Mutations in a minibinder against a YdhG-like domain-containing protein

The target was a YdhG-like domain-containing protein.

Target sequence: MAPVAKKTAKAKTTAKKAASKAAGTSESGKSASQLIDARIRELNGWRGETLSRMRELILEADPEIVEEWKWSNPVWSRNGIICTGESYKSHVKLTFARGASVPDPSKLFNSSLEGNMRRAIDIKEGEQVDARAFKTLIKAAVARNSSKS

Starting binder: SEENMTPEERKVYNRAKVEDYYFIYGILLDRLEYEDPQLEKKIRESAEDIIQFMSRQYGYSAEELRREFREALKKGPRAAIEYLKKLIEIAKAN

In silico complex, binder last:
């Protein structure tokens, strides 16, 4: 049983808001897109190339998808999170927030298949995700976010 | 912008954020079973995101929530992740 801190009414708390609306400015003062750029450079190998390619396909699929930086990872959102881009030693992982309810006729999801909501695409060195199929999947995920009630 | 939201727009925004936080909670649970060396960093960053949301939208003391989070983290990553779930449940109830 962990108690939650009680609400407190601090003077001046309601008058001050973070001015970070445009471009998703982060704690470091860089935009989310700049942080994603830096992560791709930092990976400096097949994982960076893979993440860069998947990022471009996401943005090509829907130019109104916004880039965010959350939990030390790229996040792509439109009406909520579409997917995240995580990098591990052996794979790049794209996790789709509502993947279980997104049509996937090309069977691109290959991980997190038991989840109630999440699905993922694990991409290993040398593997290619079909660009057209992937963009179709992204569009379906956007449509799912836009149509939920 | 967030500062110009009507009460109805704010309610919709907050519900969407809660859904996203449940998604992140699920990711953290998955990584707990991986022995992910970056897990604590991910937990701490998720905590700060959720705590700031609770403070801005519902008036909770960020400082007090951070203290409670640190106490949970001392008990281990699972306890920390479960504390974040508790915050998300509270946000859902608002």
């Amino acid at each position: 049983m962990a108690p939650v801190a009680k609400k407190t009414a601090k003077a001046k708390t309601t008058a001050k808001k973070a001015a970070s609306k445009a471009a998703g400015t982060s704690e470091s003062g860089k935009s989310a897109s700049q942080l994603i750029d830096a992560r791709i450079r930092e990976l400096n190998g097949w994982r960076g190339e893979t993440l860069s390619r998947m990022r471009e396909l996401i943005l090509e699929a829907d130019p109104e998808i916004v880039e965010e930086w959350k939990w030390s990872n790229p996040v792509w959102s439109r009406n909520g999170i579409i997917c995240t881009g995580e990098s591990y030693k052996s794979h790049v992982k794209l996790t789709f927030a509502r993947g279980a309810s997104v049509p996937d006729p090309s069977k691109l999801f290959n991980s997190s298949l038991e989840g109630n909501m999440r699905r993922a695409i694990d991409i290993k060195e040398g593997e290619q995700v079909d660009a057209r199929a992937f963009k179709t999947l992204i569009k379906a995920a956007v449509a799912r976010n836009s149509s939920k009630s | 912008s967030e500062e110009n939201m009507t009460p109805e727009e704010r309610k919709v925004y907050n519900r969407a954020k809660v859904e996203d936080y449940y998604f992140i909670y699920g990711i953290l649970l998955d990584r707990l079973e991986y022995e992910d060396p970056q897990l604590e960093k991910k937990i701490r960053e998720s905590a700060e995101d959720i705590i700031q949301f609770m403070s801005r939208q519902y008036g909770y003391s960020a400082e007090e929530l951070r203290r409670e989070f640190r106490e949970a983290l001392k008990k281990g990553p699972r306890a920390a992740i479960e504390y974040l779930k508790k915050l998300i449940e509270i946000a859902k109830a608002n």

All structures and outcomes here were predicted by computation, and none was measured.

The first candidate carried E63D, in binder helix 3, where Glu63 had no lasting contact with the target. The mutation appeared inconsequential for predicted binding, and the starting design was kept. The pose shifted, but Asp63 found no partner either, which probably explains why shortening it mattered little.

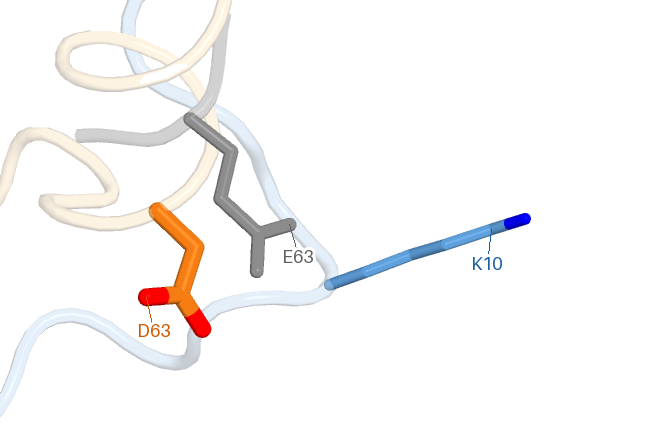
E63D, with the old side chain in gray, the new one in orange and target Lys10 in blue. These views use one predicted model apiece and draw its polar contacts as dashes; the discussion ignores those that don't recur across predictions.

The next candidate was R31K+N94I. Binder Arg31, in helix 1, formed a salt bridge with target Glu86, hydrogen-bonded to Tyr88 and lay against the like-charged Lys93, while the binder's terminal Asn94 had no steady partner. Together, the mutations left predicted affinity about unchanged and were dropped. Lys31 retained only a contact with target Tyr88, and Ile94 made none, suggesting that the arginine's polar bonds brought little net benefit.

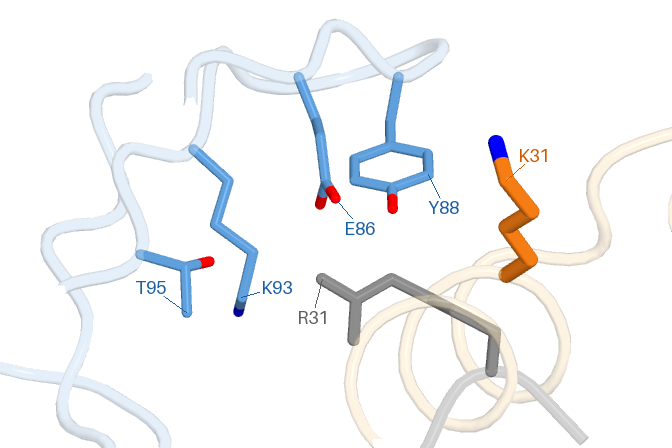
R31K with target Glu86, Tyr88, Lys93 and Thr95.

Y60F removed the hydroxyl from a binder loop tyrosine that rested against target Val4. With it, the binder was predicted to grip the target about the same, so Tyr60 stayed. Phe60 held no regular contact in the shifted pose, implying that touching Val4 from here was worth little.

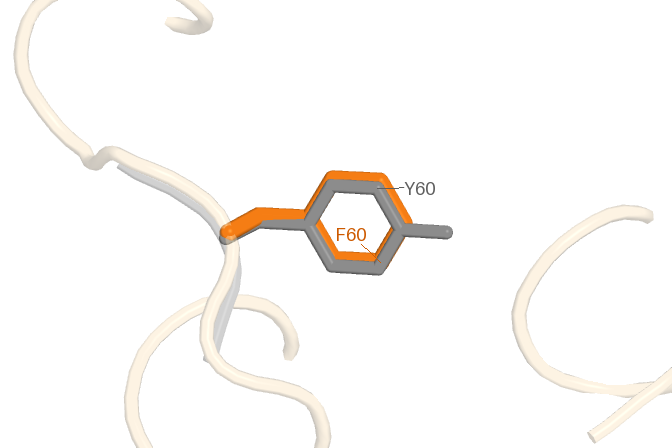
Y60F, with the old binder overlaid on the new pose and no target residue near enough to draw.

I88L changed a residue in binder helix 4 that did not engage the target. Computed affinity turned out essentially unchanged, and the mutation was set aside. Leu88 also stayed out of contact, and the hydrophobic swap was presumably easy to accommodate, although the pose moved.

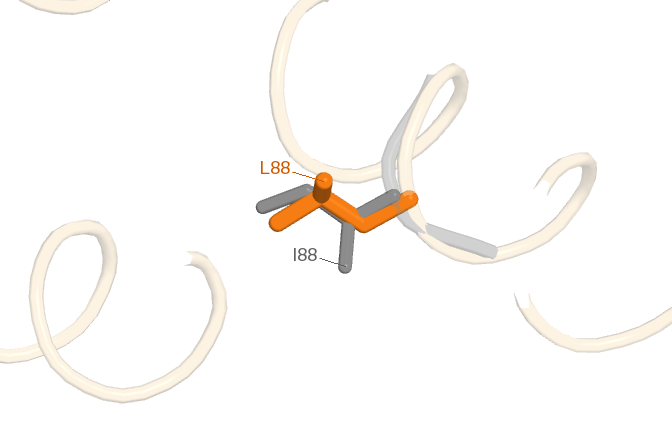
I88L, with the old binder overlaid on the new pose and no target residue within drawing range.

K42R+G59Q altered binder Lys42, in helix 2, which paired with target Glu86, and binder loop residue Gly59, which grazed target Lys7 and Thr8. This candidate was expected to bind about as avidly as the best design so far and was not kept. Arg42 hydrogen-bonded to the backbone of target Trp71 and Ser72, but gave up the salt bridge and approached the positive Arg39. Gln59 had no steady partner. The gains and losses may have cancelled.

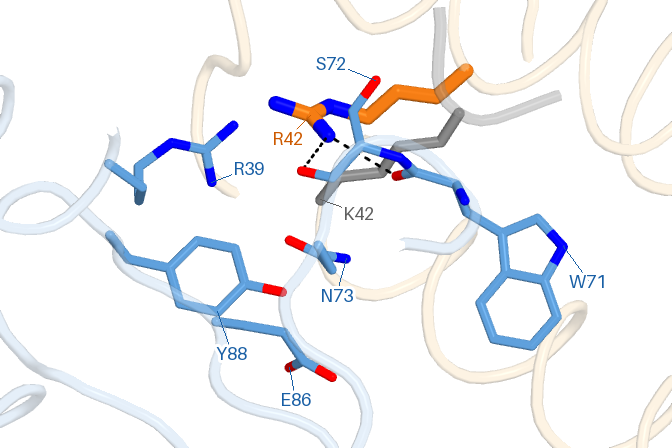
K42R with target Arg39, Trp71, Ser72, Asn73, Glu86 and Tyr88.

E3Y replaced a glutamate near the binder's N-terminus that had no persistent target contact. Predicted affinity stayed level, leaving the starting design in place. Some contacts rearranged elsewhere, but Tyr3 did not settle on the target, so its ring probably had nothing to contribute.

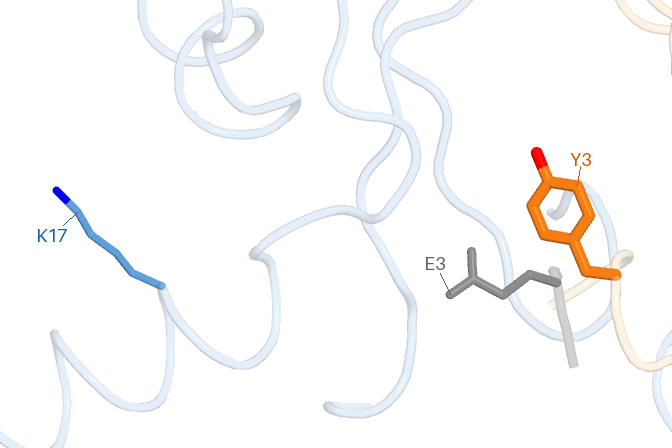
E3Y with target Lys17.

D30W+Y60E changed binder Asp30, in helix 1, which formed a salt bridge with target Arg118, and binder Tyr60, the neighbor of target Val4. The pair appeared highly detrimental to predicted binding and was rejected. The binder could not be placed reliably, so there were no new contacts to interpret. Trading a charge pair for a bulky ring is a plausible cause, but Glu60 could also have contributed, since the tolerated Y60F had preserved an aromatic ring there.

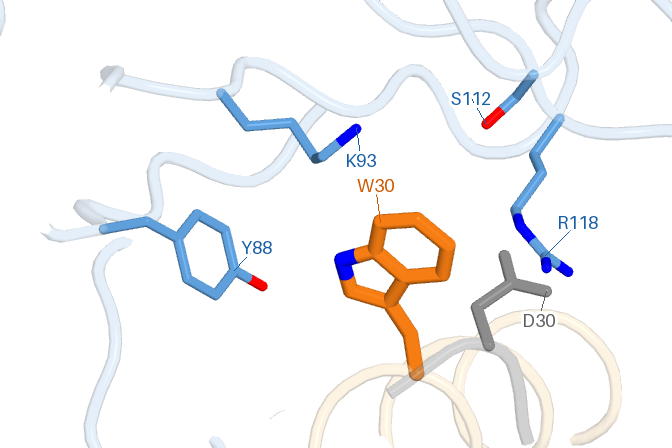
D30W with target Tyr88, Lys93, Ser112 and Arg118.

I24L+I90Y replaced binder Ile24, in helix 1, which lay against target Trp71, and binder Ile90, in helix 4, which touched target Val4. With these mutations, the binder was predicted to grip the target far better, and it became the best design so far. Leu24 still met Trp71, while Tyr90 only brushed target Ala2. In the shifted pose, binder Phe23 and Ile27 also reached Trp71 and Arg31 hydrogen-bonded to its backbone, although some contacts were lost, including the salt bridge from binder Asp20 to target Arg98. Gathering hydrophobic side chains around the tryptophan may explain the gain, but neither mutation was tried alone, so neither can take the credit.

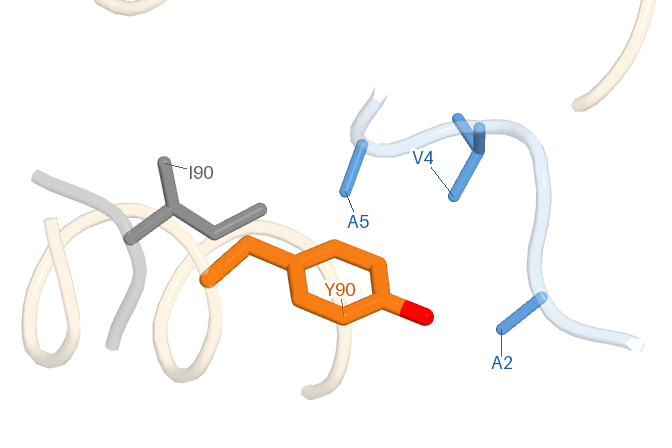
I90Y with target Ala2, Val4 and Ala5.

On that new background, I27V trimmed one carbon from binder Ile27, in helix 1, which now leaned on target Trp71. Computed affinity turned out much lower, so isoleucine was retained. Val27 touched target Glu86 and Thr95 instead, and binder Arg31 lost its hydrogen bond to the Trp71 backbone. Valine was probably too short to complete the cluster around the tryptophan.

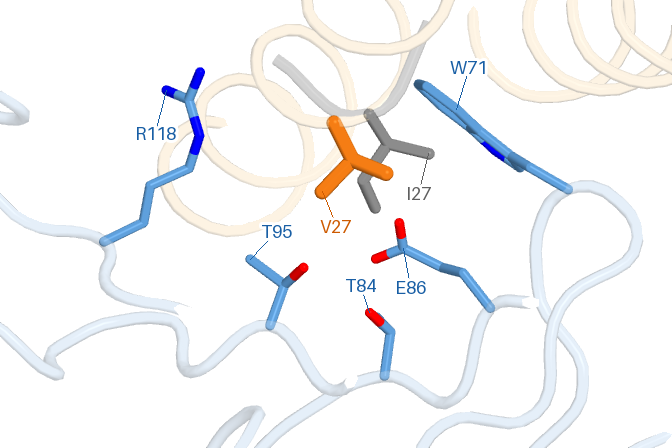
I27V with target Trp71, Thr84, Glu86, Thr95 and Arg118.

R31A cut back binder Arg31, which at this stage bonded to the backbone of target Trp71, paired with Glu86 and touched Tyr88. This candidate was expected to bind more avidly than the best design so far, and the mutation was carried forward. Ala31 scarcely reached Tyr88, but binder Ile27 gained contacts with target Thr84 and Glu86, and binder Asp36 settled against Tyr88. A long, charged side chain is costly to immobilize and strip of water, and removing it may also have let its neighbors fit better. That would agree with the level result for the earlier candidate carrying lysine, which is also long and positive.

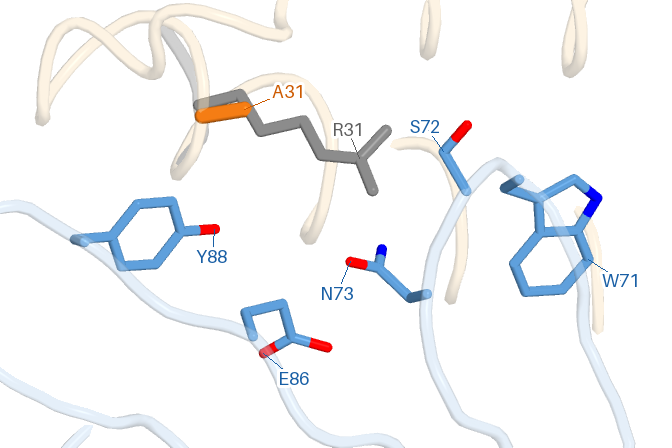
R31A with target Trp71, Ser72, Asn73, Glu86 and Tyr88.

L24K+L87K put lysines at binder Leu24, which sat against target Trp71, and binder Leu87, in helix 4, which by then had no regular target contact. Predicted affinity fell sharply, and both were discarded. Lys24 still touched Trp71 and Lys87 had no partner, but the pose moved and binder Asp49 lost its hydrogen bond to that tryptophan. A positive charge in the hydrophobic cluster was probably costly, though Lys87 might also have disturbed the binder's own packing.

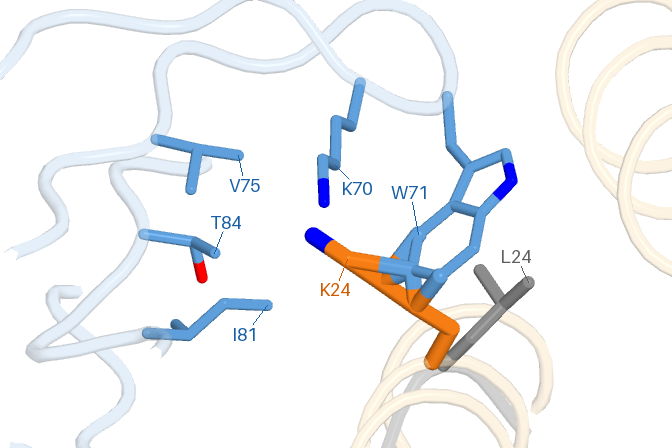
L24K with target Lys70, Trp71, Val75, Ile81 and Thr84.

Y34F took the hydroxyl off binder Tyr34, in helix 1, which lay against target Tyr88 and His91. It appeared to make little difference to modelled binding, and tyrosine stayed. Phe34 kept both contacts despite a shift in pose, suggesting that the ring was enough to make them.

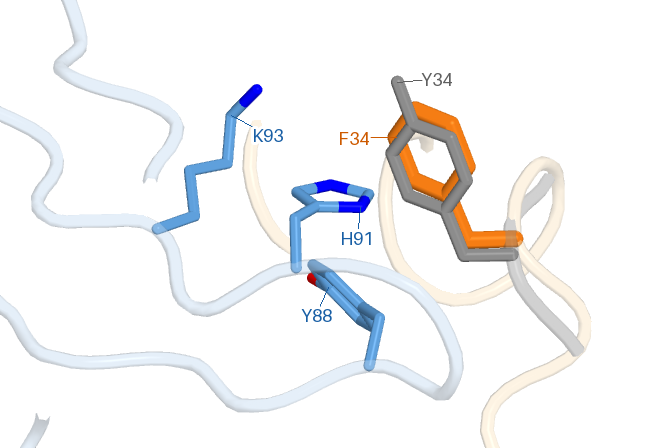
Y34F with target Tyr88, His91 and Lys93.

E45A shortened binder Glu45, in helix 2, which touched target Ser72 and hydrogen-bonded to its backbone. The mutation raised predicted affinity and joined the best design so far. Ala45 nestled against target Trp71, binder Lys42 reached target Asn73, and the backbone of binder Gly26 hydrogen-bonded to target Arg118. A small nonpolar group likely suited the tryptophan's surroundings better than a carboxylate did.

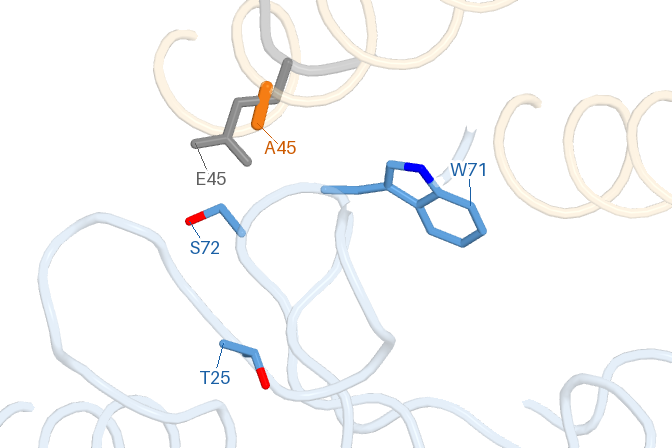
E45A with target Thr25, Trp71 and Ser72.

E68D changed binder Glu68, in helix 3, which touched target Ala5. With it, the modelled grip on the target was about the same, so it was not adopted. Asp68 contacted target Val4 and hydrogen-bonded to the Ala5 backbone, and nearby binder residues added contacts too. These did not explain the level result, though the target's N-terminal stretch may be too flexible to reward them.

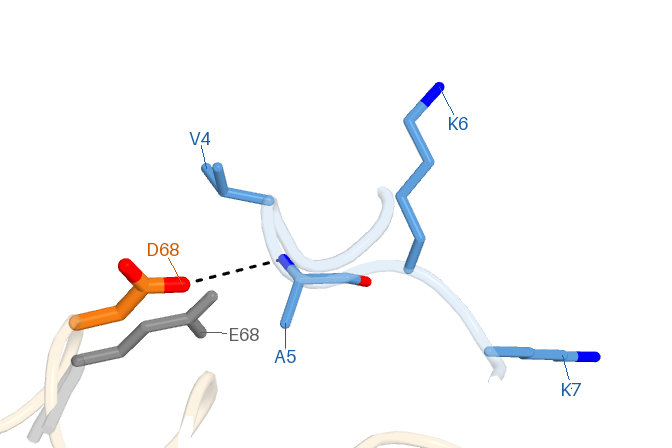
E68D with target Val4, Ala5, Lys6 and Lys7.

E3Q+A31D altered binder Glu3, still without a partner, and binder Ala31, in glancing contact with target Tyr88. Computed affinity turned out about unchanged, and the pair was left out. Gln3 stayed unengaged, while Asp31 hydrogen-bonded to Tyr88. Position 31 seemed to accept a short polar side chain without clearly profiting from the bond.

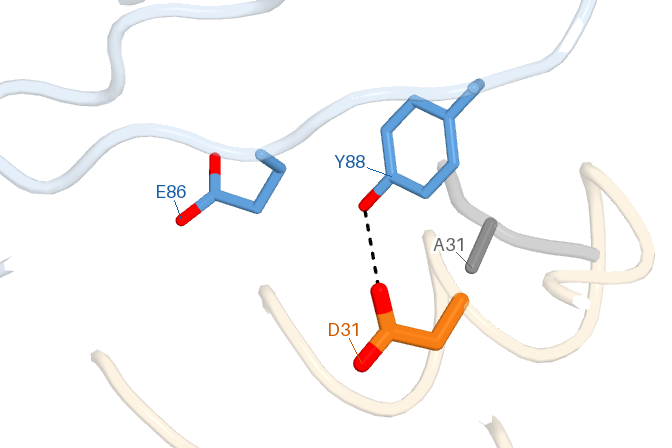
A31D with target Glu86 and Tyr88.

The best design overall was I24L+R31A+E45A+I90Y. It was predicted to bind far better than the start, and its interface was modelled with confidence.

Final binder: SEENMTPEERKVYNRAKVEDYYFLYGILLDALEYEDPQLEKKIRASAEDIIQFMSRQYGYSAEELRREFREALKKGPRAAIEYLKKLIEYAKAN

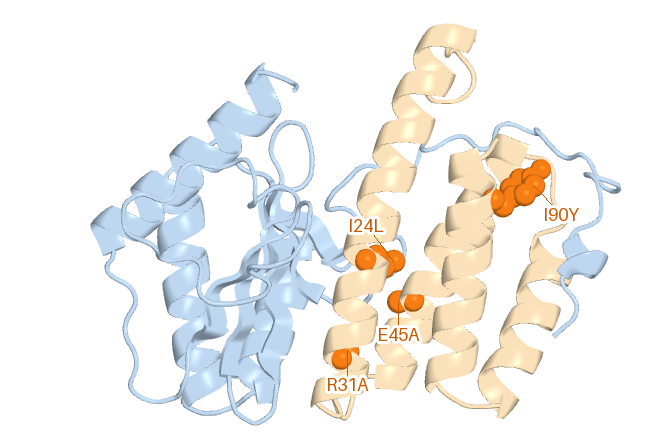
The final complex, with the target in pale blue, the binder in pale orange and the side chains changed from the start as orange spheres.

The predictions favor a binder that surrounds target Trp71 with nonpolar side chains. Here those were binder Phe23, Leu24, Ile27 and Ala45, with Asp49 adding a hydrogen bond. Single mutations supported isoleucine over valine at 27 and alanine over glutamate at 45. Phe23 was never varied, but its ring also spanned target Ile81, Thr84 and Thr95 through Ala97. Around this core, acidic binder residues met positive target ones, with Glu19 and Asp20 facing Arg98, and Asp30 facing Lys93 and Arg118. Near target Tyr88, the predictions favor a short side chain at binder position 31 and accept either tyrosine or phenylalanine at 34.

They argue against shortening binder Ile27 or keeping a long positive residue at 31. Lysine at 24 and tryptophan at 30 also look risky, though each was seen only alongside a second mutation. Changes away from the interface, or extra contacts from helix 3 to the target's N-terminal stretch, offered little predicted benefit on their own.